Scientist: A glutamate on one of the target's strands lies within reach of two binder loops. The target is the ferredoxin subunit of an Alcaligenaceae naphthalene/anthranilate 1,2-dioxygenase, and the binder is a nanobody, each numbered sequentially.

Target: MTPPDDWREACLSNDLPEAGTLAVTLDEQVFCLYRVEGATYATADRCSHGRGSLSEGILEAHTIECPFHQGCFDIRTGAPTALPCNRPVKTYATREADGVVWLNTSPRDVAGQP

Starting nanobody: QVQLQESGGGLVQAGGSLRLSCAASRSDIRPFRRNWYRQPPGMQRELVATILSSGYTSYADSVKGRFTISRDRARNTVYLQMNSLKPEDTGVYYCNALSYDSDFRGSDDYWGQGTQVTVSS

Predicted starting complex, target first:
Amino acid sequence: MTPPDDWREACLSNDLPEAGTLAVTLDEQVFCLYRVEGATYATADRCSHGRGSLSEGILEAHTIECPFHQGCFDIRTGAPTALPCNRPVKTYATREADGVVWLNTSPRDVAGQP
Amino acid sequence: QVQLQESGGGLVQAGGSLRLSCAASRSDIRPFRRNWYRQPPGMQRELVATILSSGYTSYADSVKGRFTISRDRARNTVYLQMNSLKPEDTGVYYCNALSYDSDFRGSDDYWGQGTQVTVSS
């Protein structure tokens, strides 16, 4: 049995180092991938506060800071962590196996389900 | 059952280009991870390039900027465009396709027969 259809190969594990970010495009949508303490996370790449790319921002612990607007988000939940940004970013489920990081393209908007 | 066939190898002068092709016998391998490996003389086989079913590509450091992996879904073919070739690129090049199971682990692993690339100085 193969992986469900909404799970997509996002990147190679070796291309996403600890404390790293990586922008990936799936079906013309851009996602930001993260690795923190060995675990992988994903959000939309576009900052909710503007046109900034989160993959070009600064990752500290589980907080990603947008490069242009000082918006900060928790990568686990998408919640803004500092004013003036009050709009969350979408998050997506990830899995990592056999050297590949997988991403579920259905956003997490219902009790942790994609 | 998937069969992979490499072509396009040969002898080329340093600085030259070659394009390798890997034709697959069945179109239903579209979700498979596709790889190019090479085995230099007297050395272990090494990964050169990967293309994921998503279109994501990745390369070994030694070939970045010189090699490009691509896919033609209509022809069930994956390509490796090799530019600015060096004698160090000499070896047998193998294409590979890997399927996944429902736990995202590698399941079926298919290899071509290999094609020789020789880069003369």

Colleague: That is the target's Glu9. All structures and binding effects here come from computation rather than measurement. Substituted residues are always the binder's, and the partners they touch are the target's.

Scientist: What about Tyr100→Ile with Gly106→Ser, in CDR3? The tyrosine contacts Pro3 and Trp102 and hydrogen-bonds to Glu9, while the glycine's backbone bonds to Asp98.

Colleague: The pair is predicted to be helpful and becomes the baseline. Both positions keep their partners except Glu9, which now forms a salt bridge with binder Arg33. That exchange may help, but neither substitution is isolated.

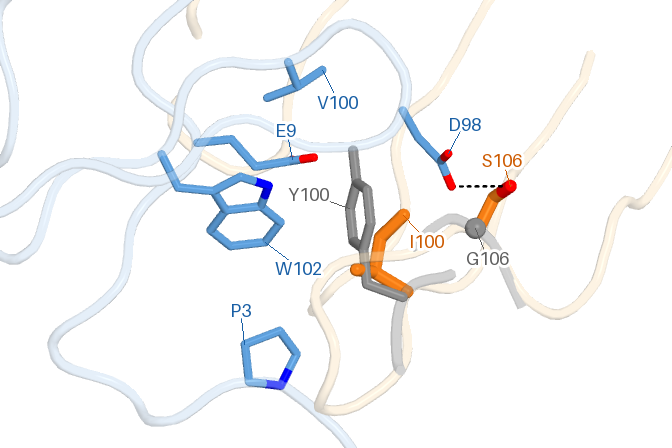
Tyr100→Ile and Gly106→Ser near target Pro3, Glu9, Asp98 and Trp102, with old side chains gray, new ones orange and target residues blue. In every panel, a dashed line is a polar contact in that particular model; the discussion ignores those that don't recur across predictions.

Scientist: And Ser53→Asp in CDR2? The serine hydrogen-bonds to Glu9 through backbone and side chain.

Colleague: This variant is predicted to bind better and is carried forward. Asp53 puts like charges together, and the Arg33 salt bridge disappears. However, binder Phe32 settles against Glu9, Asp98 and Val100, which may outweigh those costs.

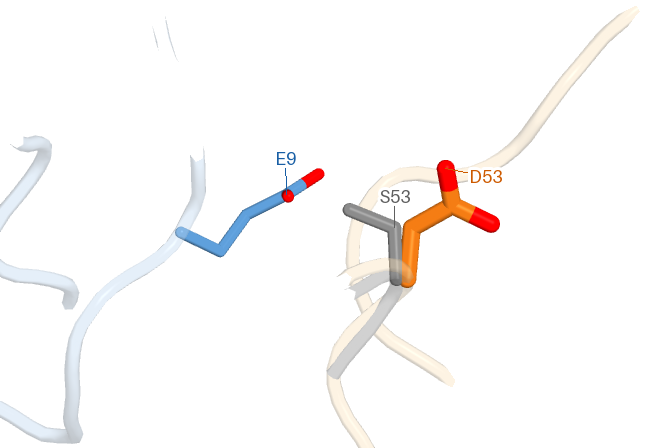
Ser53→Asp beside target Glu9.

Scientist: Ile29→Val, in CDR1, where isoleucine has no lasting partner?

Colleague: It is predicted to be harmless, with no gain, so the baseline stays. Valine finds no partner either.

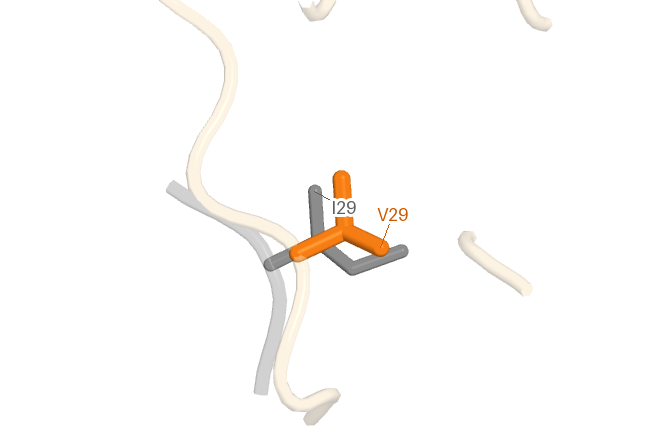
Ile29→Val, with no target residue close enough to draw.

Scientist: Consider Phe32→Asn, Ser54→His, Tyr56→Gln and Ser102→Met. Phe32 covers Glu9, Asp98, Val100 and Trp102. Ser54 bonds to Glu9, Ser102 to Met1, and Tyr56 to Asp15 while lying on Ala10, Cys11 and Val24.

Colleague: Predicted binding is far worse, and no reliable pose emerges. Losing two aromatic rings could explain it, but the blame cannot be divided.

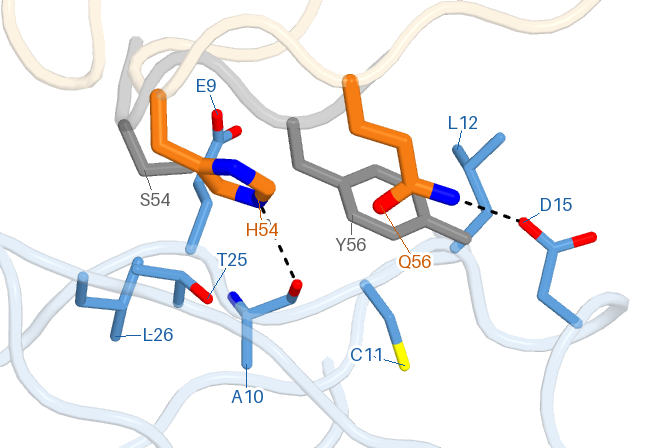
Tyr56→Gln and Ser54→His near target Glu9, Cys11 and Asp15.

Scientist: What of Ile29→Asp, Phe32→Ser, Ile100→Tyr and Phe104→Gly? Besides Phe32's contacts, Ile100 touches Pro3 and Trp102, and Phe104 sits among Pro3, Trp7, Arg95, Ala97 and Trp102.

Colleague: The set is predicted to be harmless, and the baseline stands. Asp29 and Ser32 have no steady partners, and Gly104 only grazes the target. But the pose shifts, with Tyr100 and binder Arg33 engaging Glu9, perhaps compensating for both lost phenylalanines.

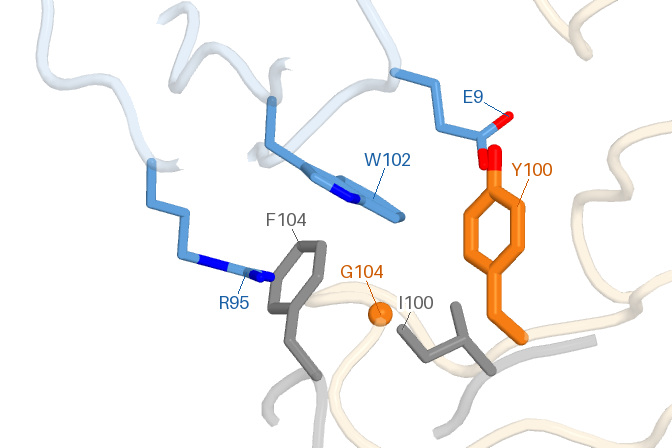
Ile100→Tyr and Phe104→Gly near target Glu9, Arg95 and Trp102, with the old binder laid onto the new pose.

Scientist: And Pro31→Phe, Asp53→Ser, Ile100→Tyr and Asp103→Asn? Pro31 is free, Asp53 neighbors Glu9, Ile100 meets Pro3 and Trp102, and Asp103 brushes Arg95.

Colleague: They are predicted to be very harmful. Phe31 reaches Thr2 and Pro3, Ser53 and Tyr100 bond to Glu9, and Asn103's backbone bonds to Arg95. Binder Phe32, though, leaves Asp98, Val100 and Trp102. The new bonds may not repay that loss in this pose.

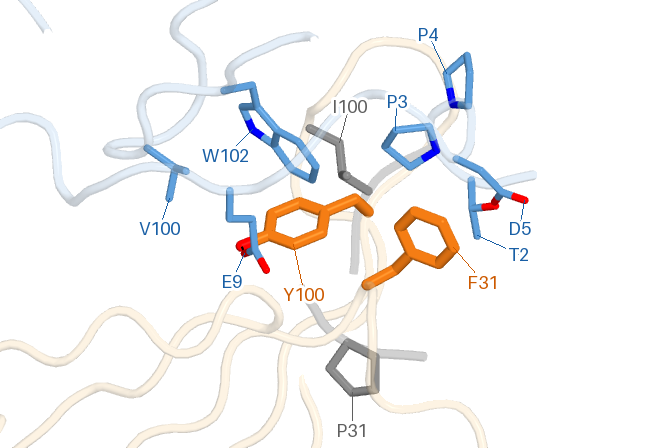
Ile100→Tyr and Pro31→Phe near target Thr2, Pro3, Glu9 and Trp102.

Scientist: Asp109→Glu, at a CDR3 position without steady contacts?

Colleague: Predicted binding is essentially unchanged, so the baseline remains. The longer acid still engages nothing.

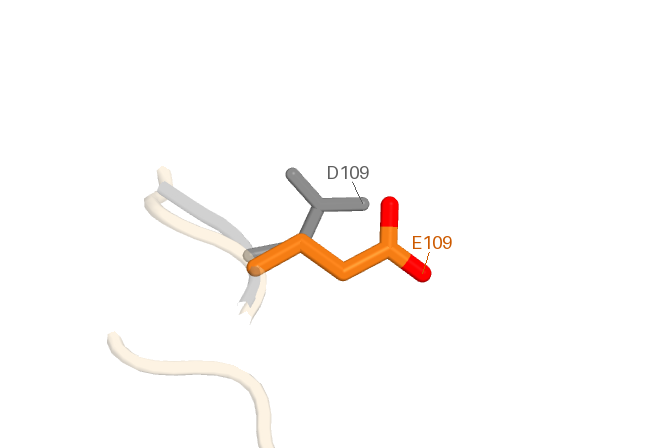
Asp109→Glu, with no target residue within drawing range.

Scientist: How does Leu52→Phe fare? This CDR2 leucine nestles among Glu9, Cys11, Leu12 and Val100.

Colleague: The variant is predicted to bind far worse, with no dependable pose. Both side chains are hydrophobic, so the rigid, larger ring probably fails to fit.

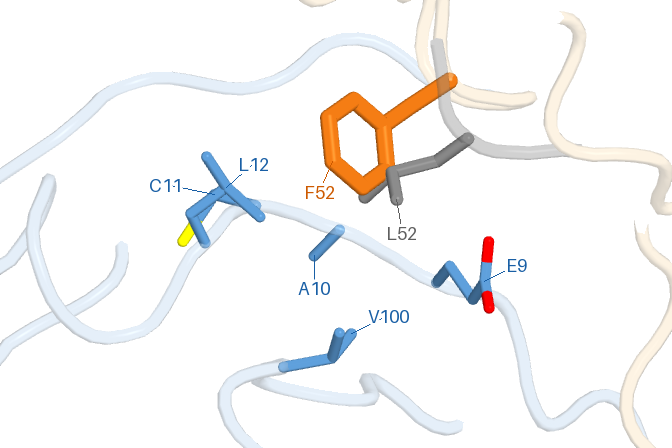
Leu52→Phe among target Glu9, Cys11, Leu12 and Val100.

Scientist: Take Arg33→His, Tyr56→Leu, Asp101→Phe and Ser102→Asn. Arg33 touches Leu12, Tyr56 spans Val24 to Asp15, Asp101 skims Met1 and Pro3, and Ser102 bonds to Met1.

Colleague: The combination is predicted to be severely harmful, leaving the binding mode uncertain. Leucine cannot supply tyrosine's hydrogen bond, though any of these substitutions might contribute.

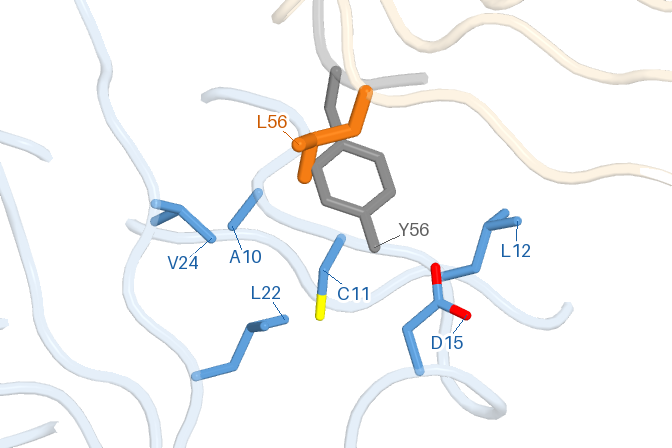
Tyr56→Leu near target Cys11, Asp15 and Val24.

Scientist: What about Tyr56→His, Ser58→His, Ile100→Arg and Phe104→Trp? The first two bond to Asp15, Ser58 also touches Leu12, and the others rest on Pro3 and Trp102.

Colleague: Much worse binding is predicted, without a trustworthy pose. Bulk and charge arriving at a largely nonpolar patch may matter, as may disturbing both bonds to Asp15.

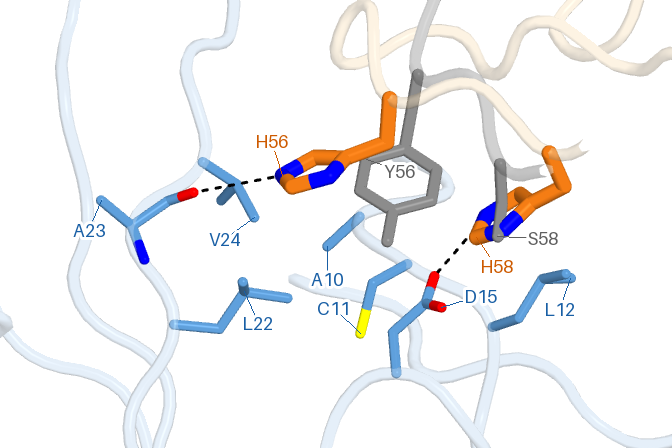
Tyr56→His and Ser58→His near target Leu12, Asp15 and Val24.

Scientist: And Tyr56→Asn with Ser102→Pro? Tyr56 holds Asp15 and its nonpolar neighbors, while Ser102 pairs backbones with Met1.

Colleague: This pair is predicted to be very harmful, and no placement is convincing. Asparagine lacks tyrosine's reach and proline lacks a backbone NH, so either could be responsible.

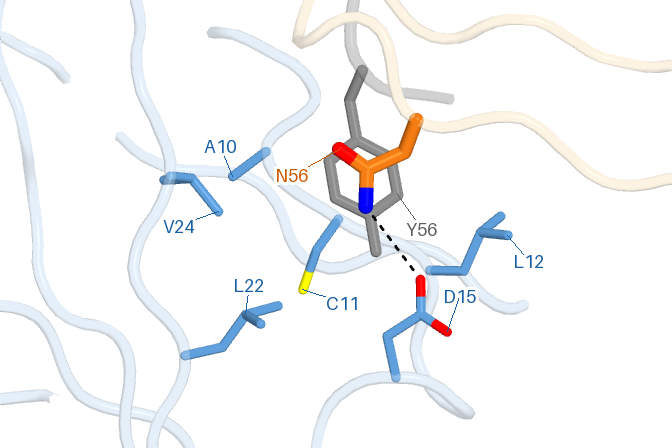
Tyr56→Asn near target Cys11, Asp15 and Val24.

Scientist: Phe32→Pro with Thr50→Asn? Phe32 lies across Val100 and its neighbors, and Thr50, in CDR2, meets Leu12.

Colleague: The variant is predicted to bind far worse, its pose unresolved. Serine at 32 is tolerated in one combination, so proline's backbone constraint or a polar amide beside Leu12 may be the trouble.

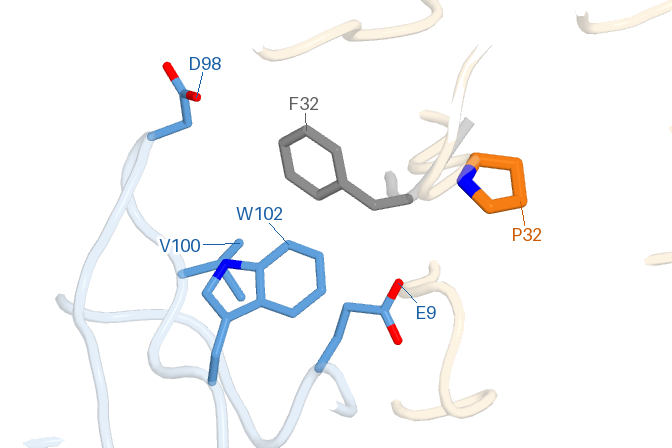
Phe32→Pro near target Glu9, Asp98, Val100 and Trp102, with the variant laid onto the earlier design's pose.

Scientist: Now Ile29→Val, Leu98→His, Ser102→Asp and Asp109→Glu. Of these, only Ser102 has a steady partner, Met1.

Colleague: Together they are predicted to be helpful, giving a new baseline. Binder His98 hydrogen-bonds to target Asp98, which also gains a salt bridge from binder Arg33. Asp102 loses the backbone bond but touches Met1 and Thr2. Since the substitutions at 29 and 109 are neutral alone, the gain probably involves 98, 102 or both.

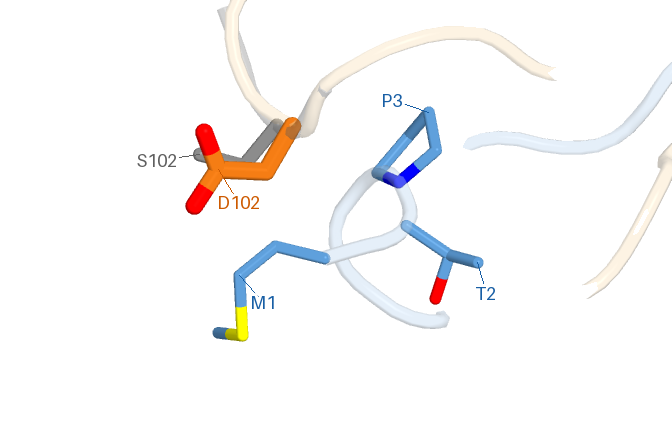
Ser102→Asp beside target Met1, Thr2 and Pro3.

Scientist: What of Ser58→Lys with Asp102→Ser? Ser58 touches Leu12 and bonds to Asp15, and Asp102 meets Met1 and Thr2.

Colleague: The pair is predicted to bind worse. Lys58 forms a salt bridge with Asp15 and Ser102 regains its backbone bond, but binder Tyr56 slips off Ala10 and Val24. Lysine may crowd it, though the reversion at 102 could also cost something.

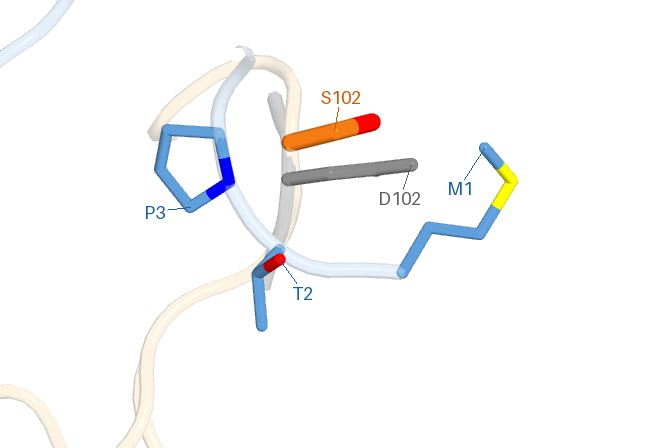
Asp102→Ser beside target Met1, Thr2 and Pro3.

Scientist: Ser54→Asn alone? The serine sits against Glu9, bonding through its own backbone and to the glutamate's backbone.

Colleague: It is predicted to be highly harmful. Asn54 still bonds to Glu9's backbone and reaches Leu26, but loses the other Glu9 contacts, while binder Phe32 leaves Asp98 and Val100. The position seems to need something small.

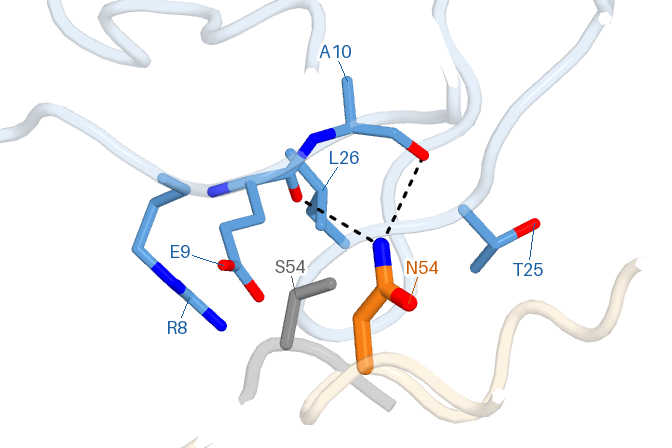
Ser54→Asn near target Glu9 and Leu26.

Scientist: And Phe104→Leu, where the ring touches Pro3, Trp7, Arg95, Ala97 and Trp102?

Colleague: Worse binding is predicted. Leucine misses Trp7 and Ala97, so it probably underfills the patch in this pose. Glycine's earlier tolerance comes with other substitutions and a shifted pose.

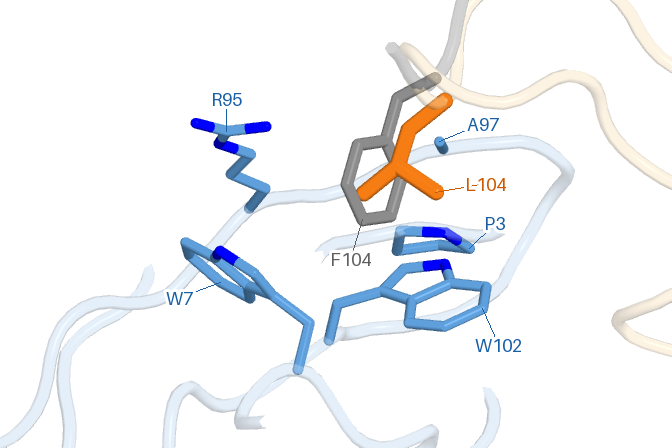
Phe104→Leu among target Pro3, Trp7, Arg95, Ala97 and Trp102.

Scientist: What about Ser54→Glu, replacing that serine against Glu9?

Colleague: This is predicted to be very harmful. Glu54 gains a salt bridge with Arg8 and touches Leu26, but abandons Glu9. As with asparagine, a longer side chain apparently spoils the close approach to the strand.

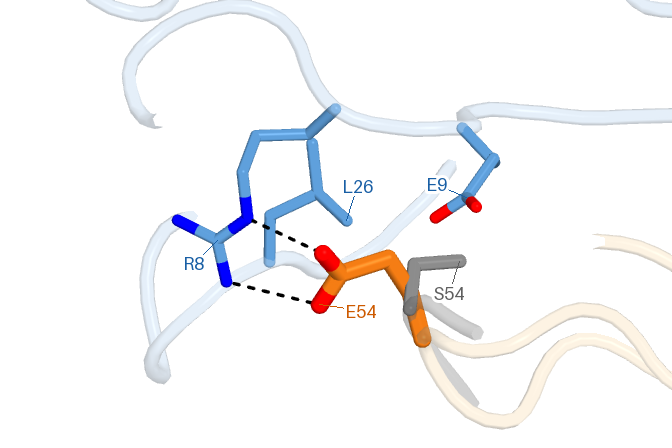
Ser54→Glu near target Arg8, Glu9 and Leu26.

Scientist: And Phe32→Met, Ser54→His, Ser58→Arg and Asp102→Asn? The originals contact the Val100 patch, Glu9, Asp15 and Met1, respectively.

Colleague: That variant is predicted to bind far worse. His54 bonds to the backbone of Glu9, Ala10 and Thr25, and Arg58 pairs with Asp15, but Met32 scarcely reaches Glu9 and Asn102 detaches. Enlarging 54 is a plausible contributor, though not isolated here.

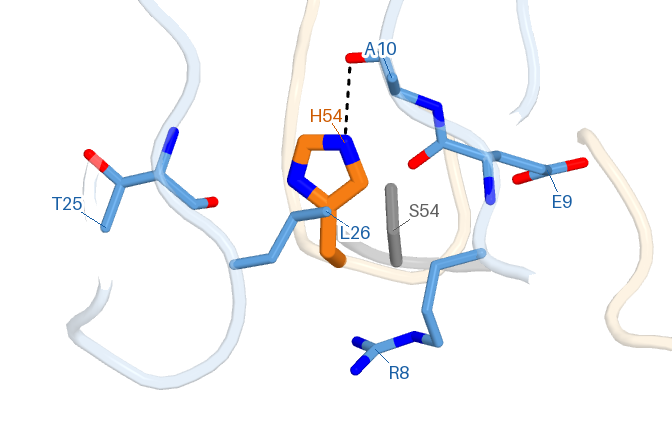
Ser54→His near target Glu9, Ala10, Thr25 and Leu26.

Scientist: Which design is best overall?

Colleague: The one carrying Ile29→Val, Ser53→Asp, Leu98→His, Tyr100→Ile, Ser102→Asp, Gly106→Ser and Asp109→Glu. It is predicted to bind far better than the start, with a confidently modelled interface.

Its sequence: QVQLQESGGGLVQAGGSLRLSCAASRSDVRPFRRNWYRQPPGMQRELVATILDSGYTSYADSVKGRFTISRDRARNTVYLQMNSLKPEDTGVYYCNAHSIDDDFRSSDEYWGQGTQVTVSS

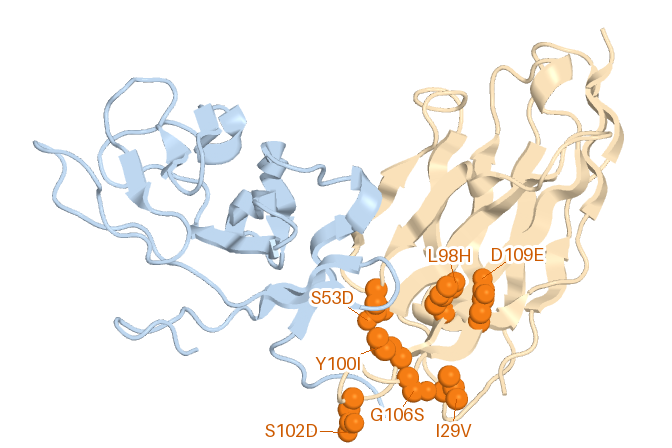
The final complex, with the target pale blue, the binder pale orange and side chains that differ from the start as orange spheres.

Scientist: So what does this target want?

Colleague: The predictions favor a close-fitting CDR2: leucine at 52, aspartate at 53 despite its charge, and a small serine at 54 against target Glu9. Tyr56 and Ser58 hold target Asp15, although their support comes only from combined substitutions. In this pose, binder Phe32, Ile100 and Phe104 cover the nonpolar surface around target Trp102, while binder Arg33 and His98 offer polar partners to target Asp98. The predictions argue against enlarging 52 or 54, trimming 104 to leucine, or trading snug packing for an extra salt bridge.